Researcher: The target is a BRCT domain-containing protein from Micrococcales.

Target sequence: MTKTIEAPREVQPAAQKSAVLQAGAKIVLTEDTSTPRARIEGALRATDYTPHPAVTKKVGLVVAADPDSASGKARKARDYGIPVVGEDYLWSAVLAG

Starting antibody Fv, numbered sequentially along each chain: VH: EVQLVESGGGLVQPGGSLRLSCVASGFTFSDYDMNWVRQAPGKGLEWLSYINIDGSDTYYADSVKGRFTISRDNAKNSMYLQMNSLRAEDTAVYYCVRLGQDDDDNDVEGSFDSWGQGTLVTVSS VL: DIVMTQSPLSLPVTPGEPASISCRSSQSLGSGNDWDLDWYLQKPGQSPQLLIYLASNRASGVPDRFSGSGSGTDFTLKISRVEAEDVGVYYCMQNKSSYTFGQGTRLEIK

The predicted pose of the binder on its target:
């Protein structure tokens, strides 16, 4: 199962492109989300994604409360070219369906 | 030359609290995510908790969530584990563990590449 | 929750002979072109140390008599010629979804 992730418009240039999110992809959560992390992690697992605490080069997506997040995880994700999306995008596009 | 030294272990009664410390040296502590791992006497290894480089994000294993709190102080090259509501099954050696990263000569990103010597916590009446 | 199962749990070996330790995961450990599987060795009285990462890469300083292999859910650590210093407990660990260790395999000289 694959999904194309379209990163939010950001000032960061060509280093961040839309990516294909593979089945089994590692997904990292950062910051406090409006939905409790345990429920988000359960939904990720139900959709064959794998929640993981740390951002590494193998991570497919970072989910923040705000796609413009300045958290350490979001900044590391951008340095690696990993998409950073908001919680609303997670529910509407990544977990839809 | 990487060194991680845990302290603060000891004997505590069930329901009690204890705070573990880990002092790091030989590397730039603030560049590394850190973890706690424990090992009950004669048993295997159990990952407990993670903290990112600036302490803004933490994660816990279900077995300790709500009772244990990981923290760090980068100015002191130190990481901590506050343990509350301790139970007999928390008796273990607690290890301070560095998470490897892709940096300079370090190609072990995502692995537990450095471990302290451990500190023993005994929870007993 | 990815469960890691090792076999055997106890492995007596004659020095100079080969040894093989198996690790099975409840889910595939695939991550891109890599396998998210580490091996750790805990020698008697010591802390664990990283031995193999990404299923088959030796950590710095690890002798080449140690090798890791496998894919998917089935992984193997081999020691081509066991030496006395290899005694200890070997743990596999998955780092695809959080971190989970196998139960350990105690390697002993008989």
């Amino acid at each position: 199962m694959t999904k194309t992730i379209e990163a939010p418009r950001e000032v960061q240039p060509a280093a961040q492109k839309s990516a294909v999110l593979q089945a089994g992809a590692k997904i990292v959560l950062t910051e406090d989300t409006s939905t409790p992390r345990a429920r988000i992690e359960g939904a990720l697992r139900a959709t064959d994604y794998t929640p993981h605490p740390a951002v590494t080069k193998k991570v497919g997506l970072v989910v923040a409360a705000d796609p413009d997040s300045a958290s350490g995880k979001a900044r590391k994700a951008r340095d690696y070219g990993i998409p950073v999306v908001g919680e609303d995008y997670l529910w509407s596009a990544v977990l839809a369906g | 030359e990487v060194q991680l030294v845990e302290s603060g272990g000891g004997l505590v009664q069930p329901g009690g609290s204890l705070r573990l410390s880990c002092v790091a040296s030989g590397f730039t502590f603030s560049d590394y995510d850190m973890n706690w791992v424990r090992q009950a006497p004669g048993k295997g290894l159990e990952w407990l908790s993670y903290i990112n480089i600036d302490g803004s994000d933490t994660y816990y294993a279900d077995s300790v969530k709500g009772r244990f709190t990981i923290s760090r102080d980068n100015a002191k090259n130190s990481m901590y584990l506050q343990m509350n509501s301790l139970r007999a099954e928390d008796t273990a050696v607690y290890y301070c563990v560095r998470l490897g990263q892709d940096d300079d000569d370090n190609d072990v990103e995502g692995s537990f590449d450095s471990w302290g010597q451990g500190t023993l916590v005994t929870v007993s009446s | 929750d990815i469960v890691m199962t090792q076999s055997p749990l106890s492995l007596p070996v004659t020095p100079g002979e080969p040894a093989s330790i198996s690790c099975r995961s409840s889910q595939s450990l695939g991550s891109g072109n890599d396998w998210d599987l580490d091996w750790y060795l805990q020698k008697p009285g010591q802390s664990p140390q990283l031995l193999i990462y990404l299923a088959s890469n030796r950590a710095s300083g690890v002798p080449d008599r140690f090798s890791g292999s496998g894919s998917g859910t089935d992984f193997t650590l081999k020691i081509s010629r066991v030496e006395a210093e290899d005694v200890g407990v070997y743990y596999c660990m998955q780092n695809k979804s959080s971190y989970t260790f196998g139960q350990g395999t105690r390697l002993e000289i008989k």

Modeller: All structures and binding effects here are inferred by computation, not observed.

Researcher: What does VH Y59P do in CDR-H2?

Modeller: Predicted binding is reduced. VH Tyr59 hydrogen-bonds to the backbone of target Leu29 and rests against Arg37 and Pro53. Proline lacks that reach and hydroxyl, and the mutant has no reliable binding pose.

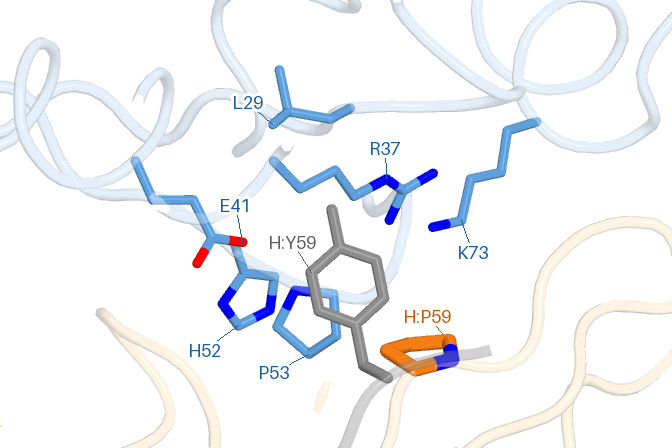
VH Y59P near target Leu29, Arg37 and Pro53, with the old side chain gray, the new one orange and target residues blue. In every panel, a dashed line is a polar contact in that particular model; the discussion ignores those that don't recur across predictions.

Researcher: And VH E109Q + VL S31R?

Modeller: The pair is disfavored by the calculation. In CDR-H3, Glu109 hydrogen-bonds to target Tyr80 and the Lys57 backbone, while VL Ser31 grazes target Lys26 and Lys58. Removing negative charge and adding positive charge near lysines may both hurt, though the mutant's placement is uncertain.

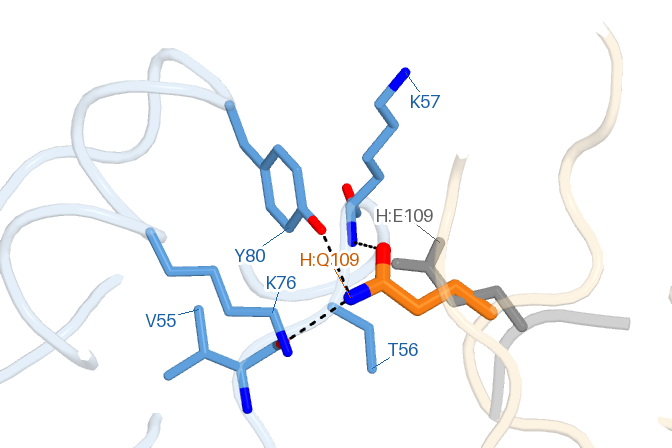
VH E109Q near target Thr56, Lys57 and Tyr80.

Researcher: What about VL S97G in CDR-L3?

Modeller: The modelled interface improves, making this the baseline. Ser97 touches target Thr50 and hydrogen-bonds to the Pro51 backbone. Gly97 instead bonds through its backbone to target His52, as VL Asn95 now does, while VL Ser98 loses that bond. Glycine's flexibility may let the loop settle differently.

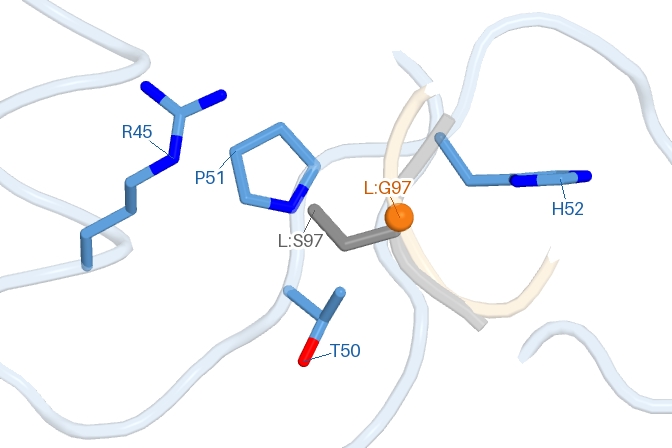
VL S97G near target Thr50, Pro51 and His52.

Researcher: How does VH Y59I + VH L99R fare?

Modeller: It is predicted to be strongly deleterious, with no dependable pose. Isoleucine cannot supply tyrosine's hydrogen bond to target Leu29. VH Leu99 only brushes target Ala54, but arginine brings bulk and charge toward a basic surface. Either could be responsible.

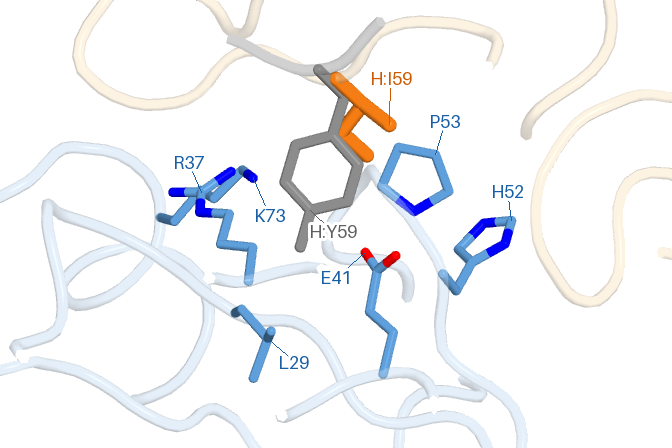
VH Y59I, overlaid on the baseline pose, near target Leu29, Arg37 and Pro53.

Researcher: And VH Y59L + VL L54F?

Modeller: Predicted binding is sharply reduced, and the pose is unresolved. In CDR-L2, Leu54 hardly reaches target Lys58. Phenylalanine there may contribute, but every replacement of VH Tyr59 fares poorly, suggesting that its ring and hydroxyl matter.

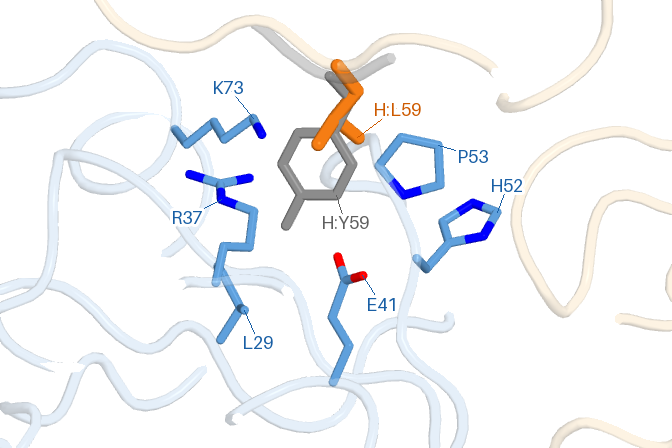
VH Y59L near target Leu29, Arg37 and Pro53.

Researcher: What happens with VH D102Q + VL G97A?

Modeller: The calculation strongly disfavors it and finds no trustworthy pose. Glutamine cannot keep the salt bridge from CDR-H3 Asp102 to target Lys57, and alanine may restrict the VL backbone beside target His52.

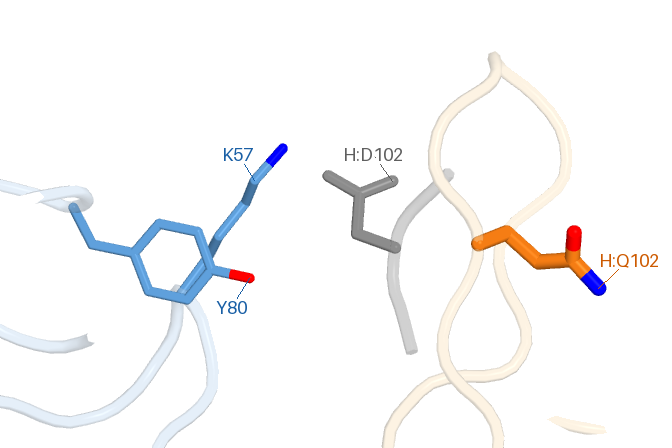
VH D102Q, overlaid on the baseline pose, near target Lys57 and Tyr80.

Researcher: And VH D102R + VL G97Y?

Modeller: This too is predicted to be highly deleterious. Arginine would face the like charge of target Lys57, and tyrosine could crowd CDR-L3. With no firm pose and both positions changing together again, their effects cannot be separated.

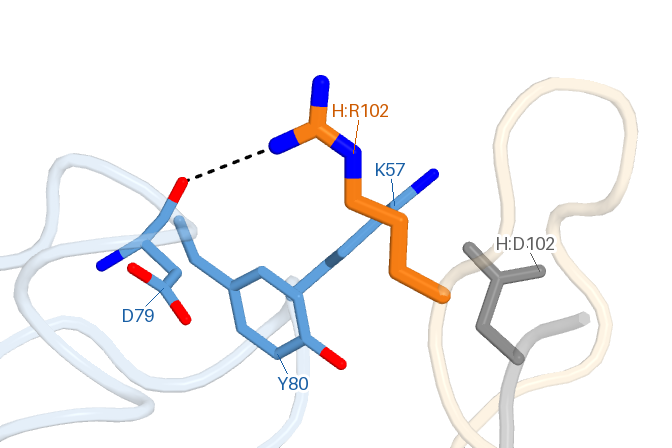
VH D102R near target Lys57, Asp79 and Tyr80.

Researcher: What about VH Y50F + VH E109D?

Modeller: Predicted binding is improved, and both carry forward. In CDR-H2, Phe50 keeps tyrosine's contacts with target Pro53 and Ala54, a nonpolar patch suited to a ring, but leaves Lys73. The shorter Asp109 retains target Thr56 and the Lys57 backbone bond while losing Tyr80. Elsewhere, VH Asp33 gains a salt bridge to target Lys76 and VH Ile53 meets Gly72, so the benefit may be indirect.

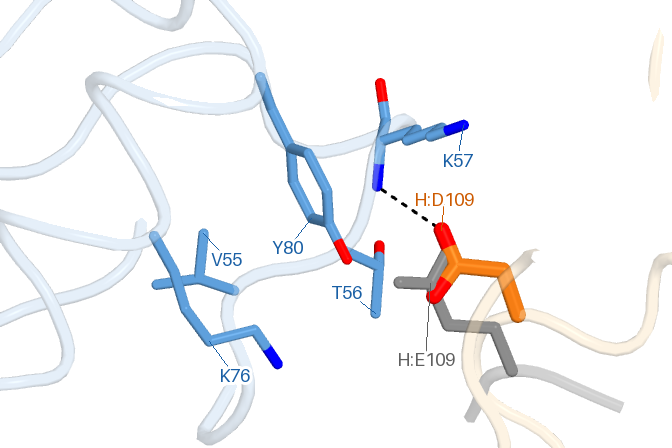
VH E109D near target Thr56, Lys57 and Tyr80.

Researcher: What does VH F50Y + VL D34N do?

Modeller: The modelled interface deteriorates markedly. Tyr50 regains target Lys73, but VH Asn52 loses it, and VH Ile53 and Asp54 lose target Gly72. In CDR-L1, Asn34 still touches target Lys58, though without aspartate's complementary charge. A shifted CDR-H2 or weaker attraction could explain the drop.

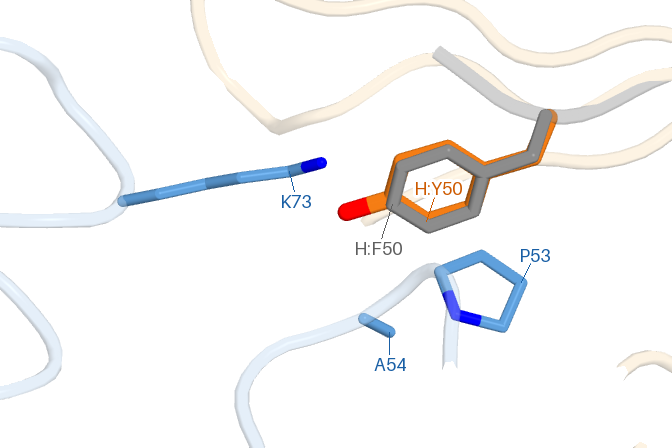
VH F50Y near target Pro53, Ala54 and Lys73.

Researcher: And VH T58R + VH G110D?

Modeller: The calculation favors this pair, which joins the baseline. In CDR-H2, Arg58 keeps threonine's backbone bonds to target Glu31 and Arg37 and adds a salt bridge to Glu31. In CDR-H3, Gly110 scarcely meets target Thr56, whereas Asp110 sits against it, forms a salt bridge with Lys26 and hydrogen-bonds to His52. These matched charges apparently outweigh losing the bond from VH Asp109 to target Lys57 and the packing of VL Asp34 against target Lys58.

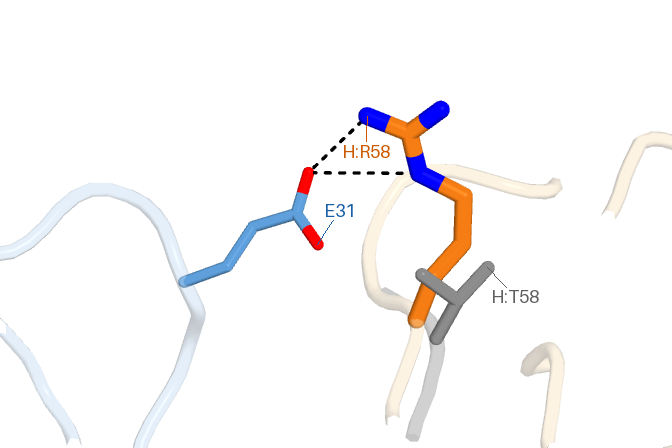
VH T58R near target Glu31.

Researcher: How about VH L99R + VH D110G?

Modeller: Predicted binding is greatly reduced, with no convincing pose. Glycine removes the carboxylate serving target Lys26 and His52. Earlier baselines tolerate Gly110, however, and Arg99 appears in another strongly disfavored mutant, so arginine near target Ala54 is also suspect.

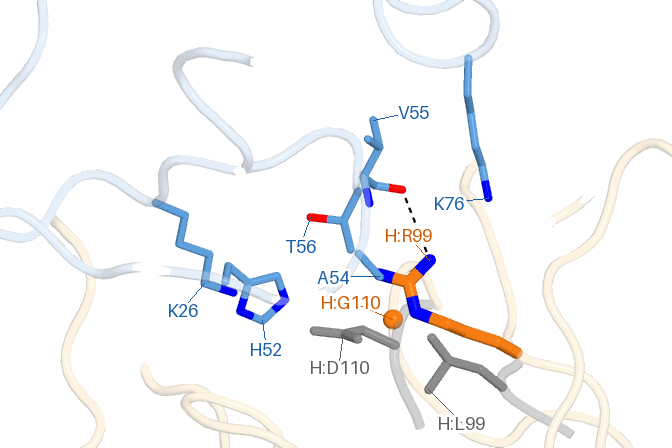
VH L99R + VH D110G near target Lys26, His52, Ala54 and Thr56.

Researcher: What about VH S56G + VH D57A in CDR-H2?

Modeller: The pair is predicted to be deleterious. Position 56 is peripheral with either residue. Asp57 forms salt bridges with target Arg37 and Lys73 and bonds to the Glu31 backbone, while Ala57 merely touches Lys73. The salt bridge from VL Asp34 to target Lys58 also goes. Relieving repulsion with Glu31 and gaining a bond from VH Tyr59 to Lys73 apparently do not compensate.

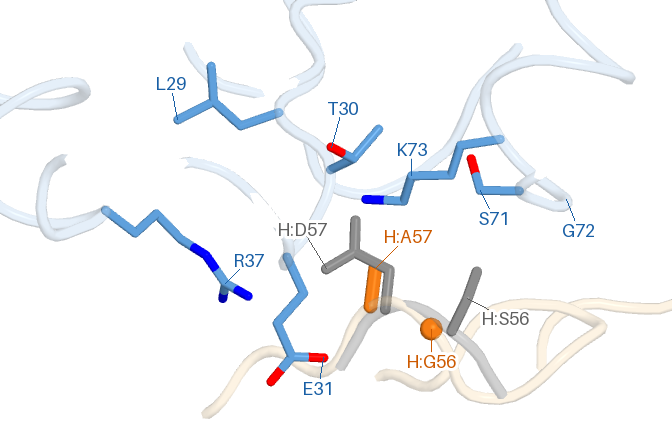
VH S56G + VH D57A near target Glu31, Arg37 and Lys73.

Researcher: And VH N52L, in the same loop?

Modeller: It is disfavored by the calculation. Leucine lies more closely against target Gly72 and Lys73 than asparagine does, so the contacts do not explain the result. This polar spot may simply suit an amide better.

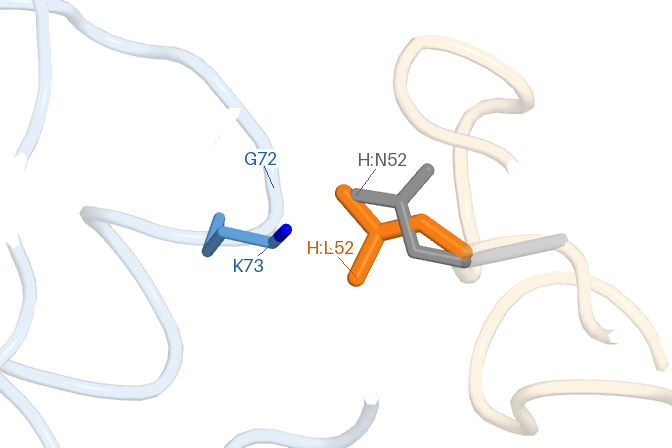
VH N52L near target Gly72 and Lys73.

Researcher: What comes of VH D110T + VL Y99F?

Modeller: The modelled interface deteriorates severely, leaving the pose in doubt. Threonine cannot form Asp110's salt bridge to target Lys26. Phenylalanine keeps the ring that CDR-L3 Tyr99 lays against target His52 and Pro53, so the lost charge seems the likelier cause, although the hydroxyl could matter.

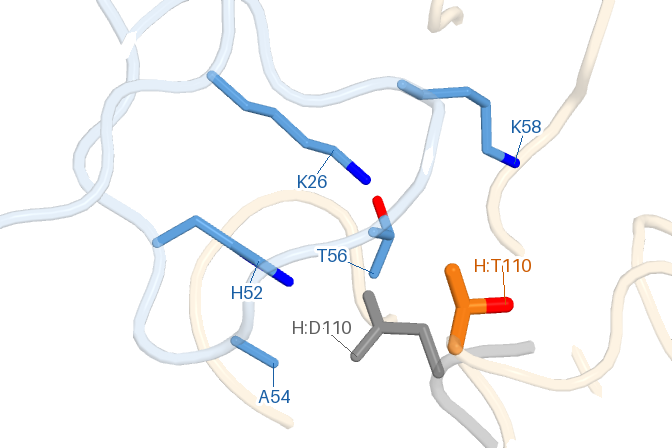
VH D110T near target Lys26, His52 and Thr56.

Researcher: And VH I53D + VL S98Y?

Modeller: This is predicted to be beneficial and becomes the baseline. Asp53 trades isoleucine's contacts with target Gly72 and Lys76 for a salt bridge to Arg75. Where Ser98 skims the surface, Tyr98 covers target Pro51, His52 and Pro53, hydrogen-bonds to Glu41 and bonds through its backbone to His52. VH Tyr59 also gains a bond to target Lys73. Together these seem to offset the loss of VH Asp57's salt bridges and VL Gly97's bond to His52.

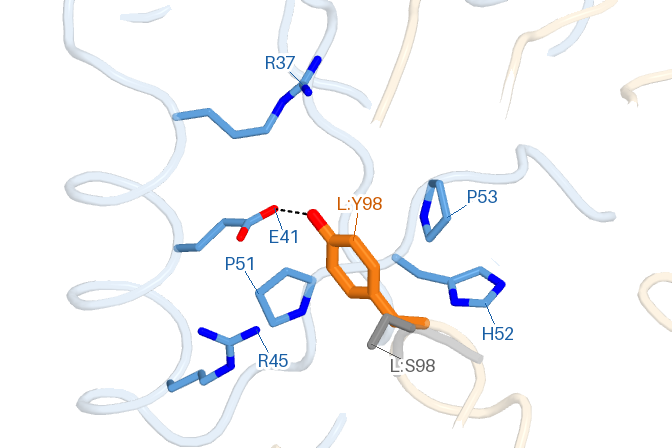
VL S98Y near target Glu41, Pro51, His52 and Pro53.

Researcher: What does VL Y98F + VL Y99G do?

Modeller: Predicted binding is much reduced. Phe98 keeps target Pro51 and Pro53 but loses Glu41 and His52, and Gly99 makes no lasting contact. VH Asp57 recovers its salt bridges, while VH Asp33 loses its bridge to target Lys76. The missing hydroxyl and missing ring could both contribute.

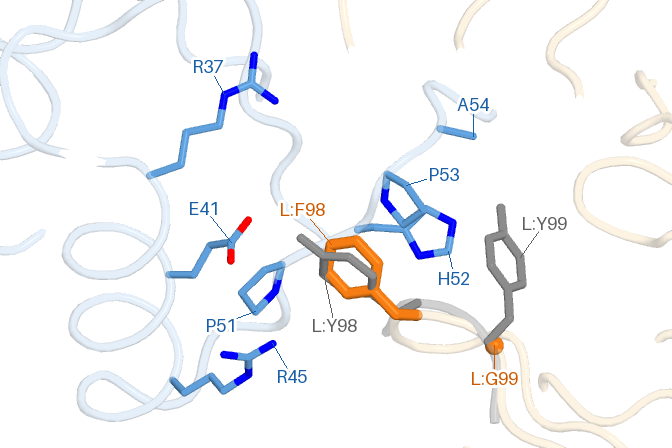
VL Y98F + VL Y99G near target Glu41, Pro51, His52 and Pro53.

Researcher: Which design is best overall?

Modeller: The one carrying VH Y50F + I53D + T58R + E109D + G110D and VL S97G + S98Y. Its predicted binding is greatly improved over the start, with a confidently modelled interface.

Its sequence: VH: EVQLVESGGGLVQPGGSLRLSCVASGFTFSDYDMNWVRQAPGKGLEWLSFINDDGSDRYYADSVKGRFTISRDNAKNSMYLQMNSLRAEDTAVYYCVRLGQDDDDNDVDDSFDSWGQGTLVTVSS VL: DIVMTQSPLSLPVTPGEPASISCRSSQSLGSGNDWDLDWYLQKPGQSPQLLIYLASNRASGVPDRFSGSGSGTDFTLKISRVEAEDVGVYYCMQNKGYYTFGQGTRLEIK

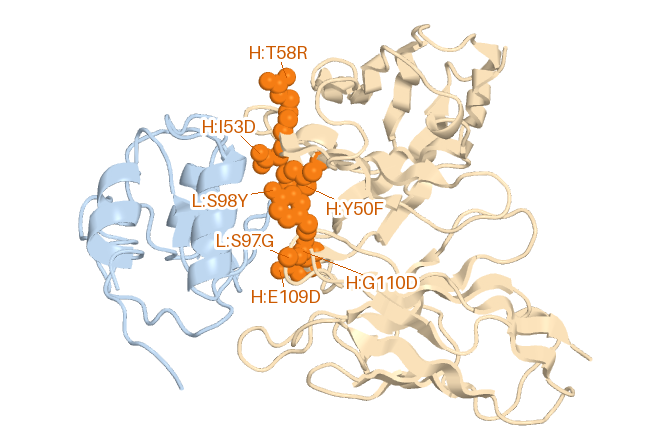
The final complex, with the target pale blue, the binder pale orange and side chains that differ from the start as orange spheres.

Researcher: What does this target want from a binder?

Modeller: The predictions favor carboxylates facing its basic residues: VH Asp33 at Lys76, VH Asp53 at Arg75, VH Asp102 at Lys57, VL Asp34 at Lys58, and VH Asp110 and VL Asp36 at Lys26. Target Glu31 instead pairs with VH Arg58, beside the backbone bond from VH Asp57.

They also favor aromatic rings around target Pro53, from VH Phe50 and Tyr59 and VL Tyr98 and Tyr99. The hydroxyls of Tyr59 and Tyr98 reach polar partners, and glycine suits VL position 97.

They disfavor proline at VH 59 and leucine at VH 52. On evidence from paired mutations, they also argue against stripping the acids or rings, enlarging VL Gly97, or placing arginine at VH 99 or 102.